Biochemist: The target is a bacterial DUF4250 domain-containing protein.

Target sequence: MAFENLSKMDPYILLSMVNMKLRDFDDHDLDSFCATYEINREELEKKLKDAGFEYDPETNQFKYNSL

Starting nanobody, numbered sequentially along the chain: QVQLVESGGGLVQPGGSLRLSCAASGSDIRYSAVGWYRQAPGKQRELVAHIFLNGNTEYADSVKGRFTISRDNAKNTVYLQMNSLKPEDTAVYYCNERRLLYDDGVYGYTSESESWGQGTQVTVSS

Here is the predicted structure of the unmutated complex.
Amino acid sequence: MAFENLSKMDPYILLSMVNMKLRDFDDHDLDSFCATYEINREELEKKLKDAGFEYDPETNQFKYNSL
Amino acid sequence: QVQLVESGGGLVQPGGSLRLSCAASGSDIRYSAVGWYRQAPGKQRELVAHIFLNGNTEYADSVKGRFTISRDNAKNTVYLQMNSLKPEDTAVYYCNERRLLYDDGVYGYTSESESWGQGTQVTVSS
């Protein structure tokens, strides 16, 4: 199952699914992740940022931005 | 234990206003996504409004422009201001809190980090 229709997904579910798959992804590289799962990186990042989360390359997770 | 206590429901005439409150204890709503849901008799529970950790909000199309969700961190309370109420808004309104967890290397929300209030009845009737 691909991440189809990102705009319609519940952002809580999206965050959890993406972070779980990122944990298991060997390359700590968001571009490679998005290419593998056929995700538009800009669309993903915008949707999660609107909910308060930004990608952290040190942990390979989307994390809460406390601003 | 996390508790969510809703209040502010009642009977109101069409066109009237109500302000619902969701007071949280045992959690810090600054670090939670909080939503209001509603369920009318014979219908599925539906999202009404969300407020995210960063203060951004989302609304169901049916309530946009009429309802406003807000947060008072000092009182650990989330509000739903409901204006221009219609008979179609009649439902039990539930507060939902989803606490951000970090578990097994994953930041996320799960059903286990979720709490629901008991609900407050809103009735819009002439």

Structural biologist: Every structure and outcome here is a prediction, with nothing measured.

Biochemist: What does Y109F do in CDR3, where Tyr109 lies against the target's Tyr12, Leu15 and Phe53 and makes a backbone hydrogen bond with Ser16?

Structural biologist: It is computed to be favorable and becomes the parent, the design that further mutations build on. Phenylalanine keeps all those contacts, so this largely nonpolar patch probably has no use for the hydroxyl.

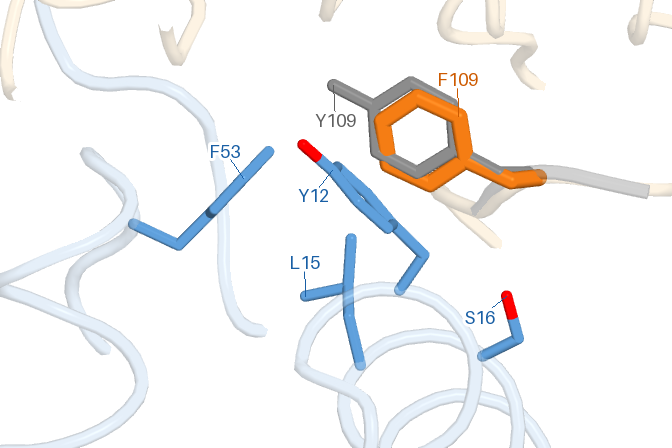
Y109F, with the old side chain gray, the new one orange, and target Tyr12, Leu15, Ser16 and Phe53 blue. In every panel, a dashed line is a polar contact in that particular model; only those that persist from model to model count as bonds in the text.

Biochemist: And R98H? Arg98 in CDR3 forms a salt bridge with target Asp10 and touches Tyr12.

Structural biologist: That is computed to be unfavorable. Histidine still touches Tyr12 but loses the salt bridge, probably because it is shorter and mostly uncharged.

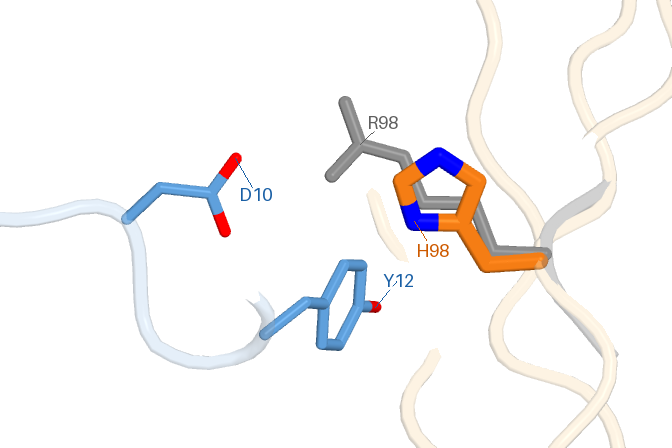
R98H beside target Asp10 and Tyr12.

Biochemist: What about F109A, removing the ring from target Tyr12, Leu15 and Phe53?

Structural biologist: The computed effect is unfavorable, and the nanobody cannot be placed reliably. A methyl group presumably covers too little of the patch.

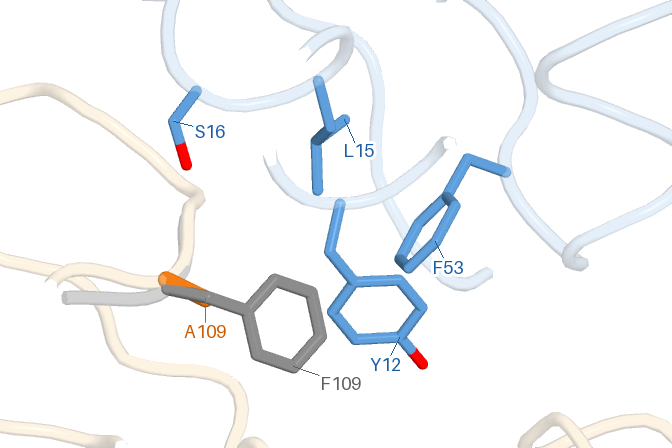
F109A with target Tyr12, Leu15, Ser16 and Phe53.

Biochemist: Leu100 in CDR3 rests against target Phe53. How does L100R fare?

Structural biologist: It is computed to be strongly unfavorable, with no dependable binding arrangement. A positive charge is likely costly in these nonpolar surroundings.

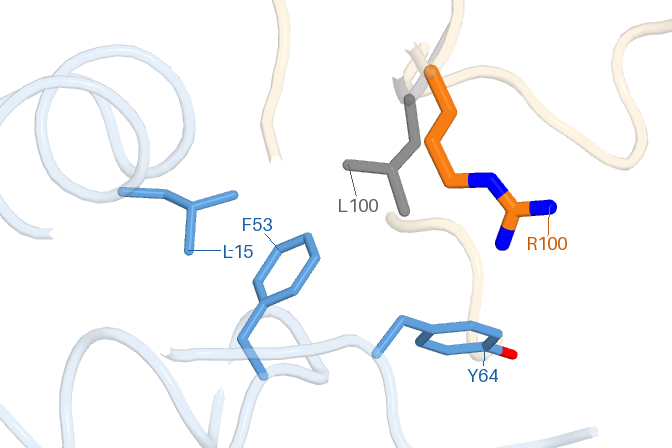
L100R near target Leu15, Phe53 and Tyr64.

Biochemist: What about Y31L with D104Y? Tyr31 in CDR1 has no consistent target contact, while Asp104 in CDR3 holds target Arg23 by a salt bridge and a backbone hydrogen bond.

Structural biologist: Together they are computed to be unfavorable. Leu31 finds no lasting partner, and Tyr104 keeps only the backbone bond. The lost charge pair may explain it, though neither mutation is isolated.

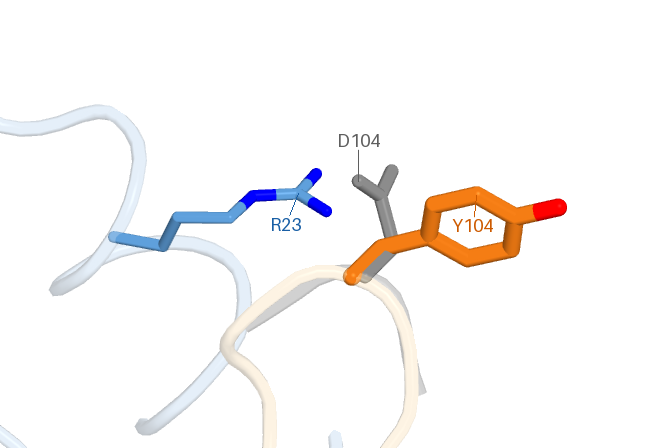
D104Y beside target Arg23.

Biochemist: In CDR2, Asn54 sits against the target's loop residue Gly52. What does N54I do?

Structural biologist: This design is computed to be unfavorable. Isoleucine touches target Tyr64 instead, while the binder's His50 and Phe52 lose contact with Tyr12 and Pro11, respectively. The branched, nonpolar side chain may displace CDR2.

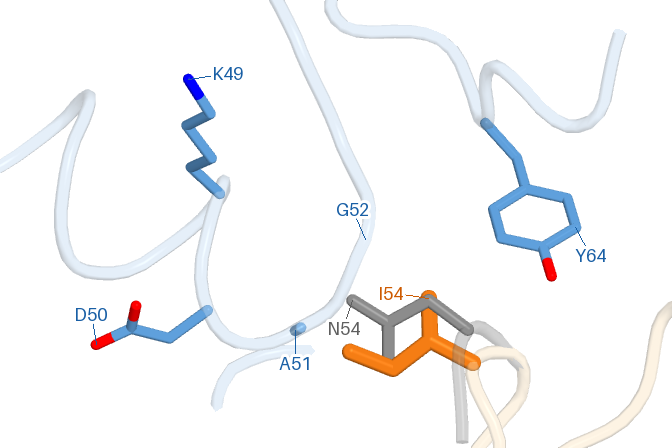
N54I near target Asp50, Ala51, Gly52 and Tyr64.

Biochemist: How about F109D, at the ring that meets target Tyr12, Leu15 and Phe53?

Structural biologist: The computed result is strongly unfavorable, and the complex is uncertain. Aspartate's short side chain probably forces its charge against the nonpolar patch.

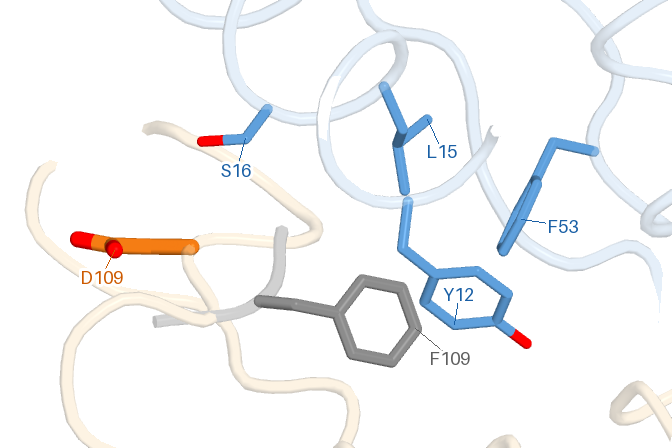
F109D with target Tyr12, Leu15, Ser16 and Phe53.

Biochemist: Tyr107 in CDR3 lies along target Gln61 and Lys63, with backbone hydrogen bonds to Asn19 and Gln61. What happens with Y107S?

Structural biologist: It is computed to be highly unfavorable, leaving no trustworthy placement. Serine could in principle make the same backbone bonds, which suggests that the ring's packing against the target's strand matters.

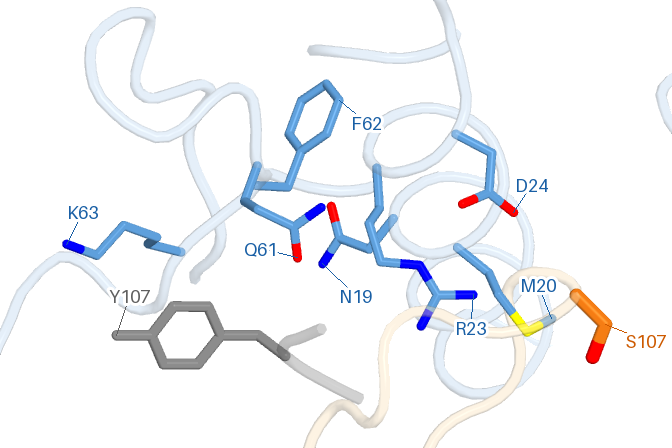
Y107S laid onto the parent's pose, near target Asn19, Gln61 and Lys63.

Biochemist: And L100I with G105P, both in CDR3? Leu100 contacts target Phe53, and Gly105 just grazes Gln61.

Structural biologist: The pair is computed to be strongly unfavorable, and no clear binding mode emerges. Proline may restrict the loop, or isoleucine's branching may fit poorly, but their effects cannot be separated.

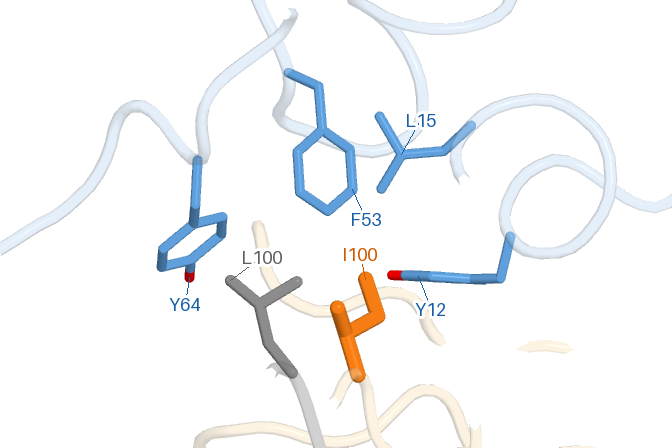
L100I near target Tyr12, Leu15, Phe53 and Tyr64.

Biochemist: What does N54Y do, replacing the asparagine beside target Gly52?

Structural biologist: Tyrosine there is computed to be very unfavorable, with no reliable docking. The ring may be too bulky for this spot.

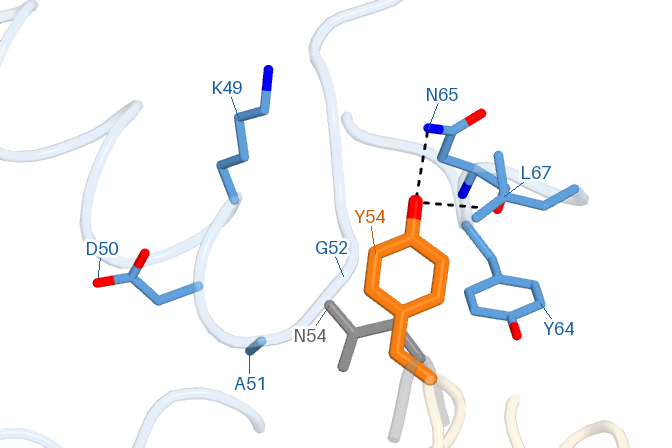
N54Y near target Asp50, Ala51, Gly52 and Tyr64.

Biochemist: How does F109P fare, given Phe109's contacts with target Tyr12, Leu15 and Phe53 and its backbone bond to Ser16?

Structural biologist: It is computed to be unfavorable. Proline retains only Tyr12, and it has no backbone NH to donate, which may explain the lost Ser16 bond. The binder's Tyr107 picks up Leu15 and Phe53, apparently without compensating, and its His50 leaves Tyr12.

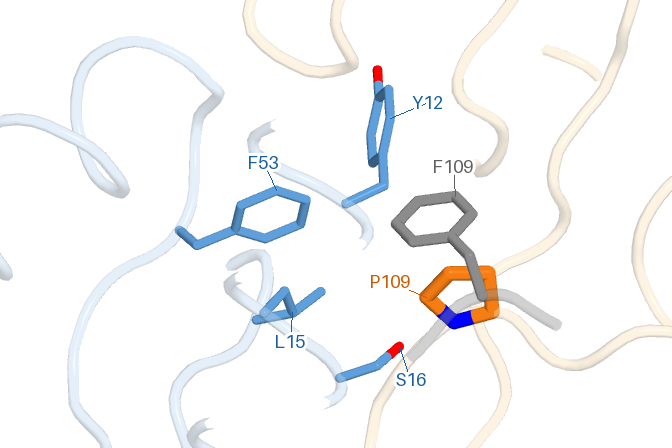
F109P with target Tyr12, Leu15, Ser16 and Phe53.

Biochemist: And F109E, replacing that same ring on the Tyr12 patch?

Structural biologist: That is computed to be about neutral, so the parent stays. Glutamate keeps Tyr12 and the Ser16 bond. The binder's Leu53 and Leu100 gain contact with Tyr12, and Leu100 with Leu15, though His50 loses Tyr12. Being longer than aspartate, glutamate may hold its charge clear while neighbors cover the patch.

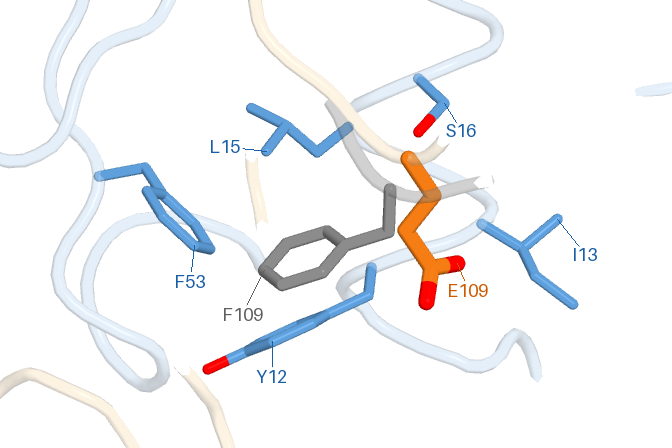
F109E with target Tyr12, Leu15, Ser16 and Phe53.

Biochemist: What about L53I with G108F? Leu53 in CDR2 touches target Tyr64 and forms a backbone hydrogen bond with it. Gly108 in CDR3 only brushes Leu15 and Ser16.

Structural biologist: This combination is computed to be favorable and becomes the parent. Ile53 keeps Tyr64 and adds target Phe53, while Phe108 covers Ser16 and Met20 on the helix. The extra nonpolar contact from either or both may outweigh losing Asp104's backbone bond to target Arg23 and Phe52's contact with target Pro11.

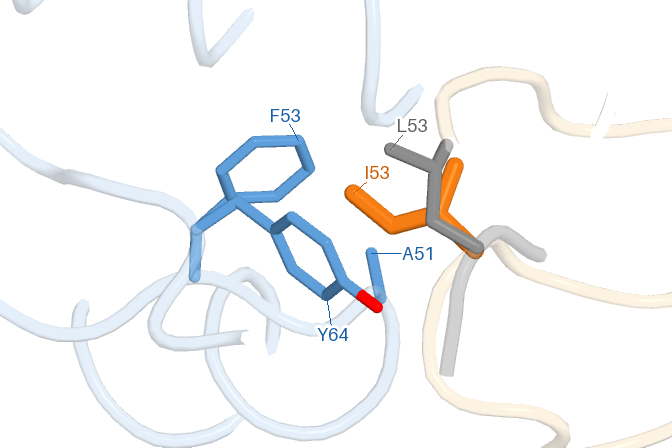
L53I beside target Ala51, Phe53 and Tyr64.

Biochemist: In CDR2, Phe52 meets target Tyr12 and Ala51, and Asn54 meets target Gly52. What do F52L and N54P do together?

Structural biologist: They are computed to be strongly unfavorable. Leu52 keeps only Tyr12, and Pro54 touches target Ala51 and Gly52. The binder's Ile53 trades its backbone bond to Tyr64 for one to Tyr12, and its His50 loses Tyr12. Proline may distort the loop, but either mutation could be responsible.

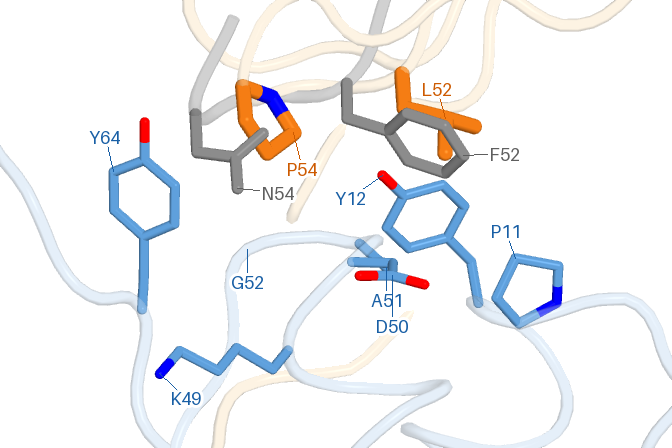
F52L and N54P near target Tyr12, Ala51, Gly52 and Tyr64.

Biochemist: And N54Y in the current parent, where Asn54 still adjoins target Gly52?

Structural biologist: Again it is computed to be strongly unfavorable. Tyrosine touches target Gly52 and Tyr64, and the binder's Leu100 also gains Tyr64. These contacts don't explain the penalty, although no replacement for Asn54 has helped.

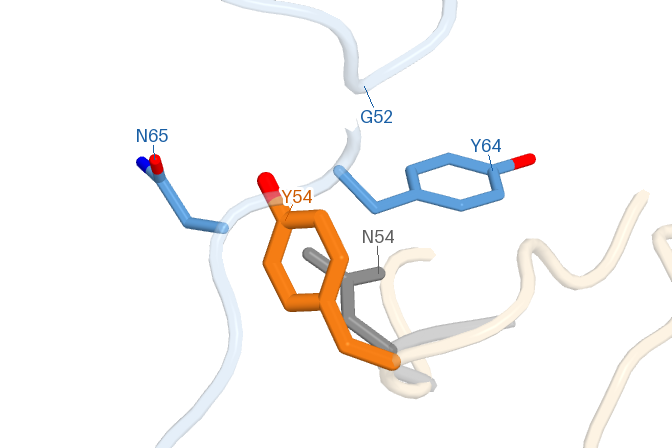
N54Y near target Gly52, Tyr64 and Asn65, with the parent laid onto the new pose.

Biochemist: What does F52G do, taking the binder's ring off target Tyr12 and Ala51?

Structural biologist: It is computed to be favorable and is carried forward. Glycine hardly reaches Tyr12, but the binder's Ile53 now lies against that residue and gains a backbone bond to it, while Asn54 hydrogen bonds to the backbone of target Asp50. The binder's His50 loses Tyr12, and Asp104 loses its salt bridge. Removing the ring may let CDR2 settle closer.

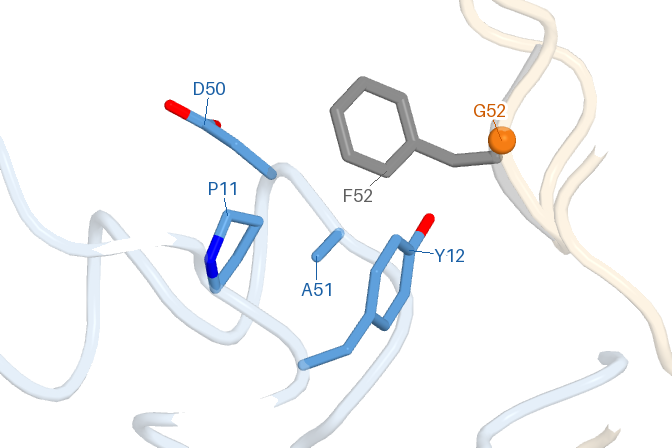
F52G near target Pro11, Tyr12, Asp50 and Ala51.

Biochemist: How about L100Y with V106M in CDR3? Leu100 now touches target Phe53 and Tyr64, and Val106 touches Asn19.

Structural biologist: The pair is computed to be favorable and becomes the parent. Tyr100 contacts Leu15 and Tyr64 and hydrogen bonds to the Tyr64 backbone, while Met106 stretches across Asn19, Met20 and Arg23. Elsewhere, the binder's Asn54 gains a bond to the backbone of target Ala51, though Phe108 loses target Met20. Longer reach plausibly helps, but neither mutation can be credited alone.

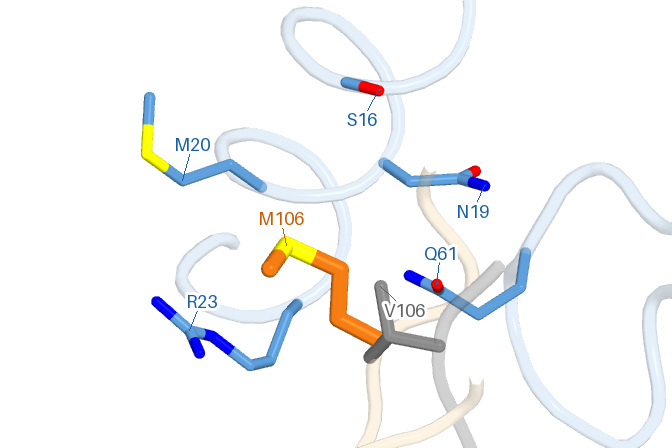
V106M beside target Asn19, Met20 and Arg23.

Biochemist: Which design is best overall?

Structural biologist: That one, carrying F52G, L53I, L100Y, V106M, G108F and Y109F. It is computed to be far more favorable than the start, with a confidently predicted interface.

Final sequence: QVQLVESGGGLVQPGGSLRLSCAASGSDIRYSAVGWYRQAPGKQRELVAHIGINGNTEYADSVKGRFTISRDNAKNTVYLQMNSLKPEDTAVYYCNERRYLYDDGMYFFTSESESWGQGTQVTVSS

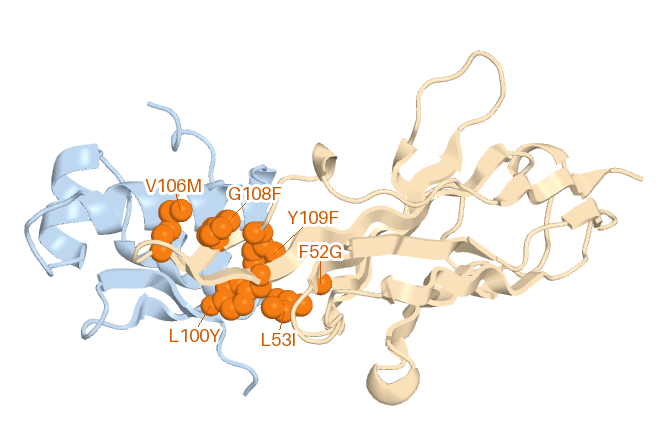
The final complex, with the target pale blue, the binder pale orange, and side chains that differ from the start as orange spheres.

Biochemist: So what does this target want from a binder?

Structural biologist: The predictions favor nonpolar or aromatic cover over the target's Tyr12, Leu15, Phe53 and Tyr64, supplied by the binder's Ile53, Tyr100 and Phe109. They also favor the ring of Tyr107 against target Gln61 and Lys63. Met106 and Phe108 cover the helix from Ser16 to Arg23, although they, like Ile53 and Tyr100, are supported only by paired mutations.

Among the polar contacts, the predictions favor Arg98 opposite target Asp10 and, less certainly, Asp104 opposite Arg23, a salt bridge present again in the final design. In CDR2, they prefer glycine to phenylalanine at 52, and a compact, polar Asn54 to bond with the target's backbone.

They disfavor isoleucine or tyrosine at binder position 54, histidine at 98, arginine at 100, serine at 107, and alanine, aspartate or proline at 109, where glutamate is nevertheless tolerated. Prolines at 54 and 105 are suspect too, though each appears only alongside another mutation.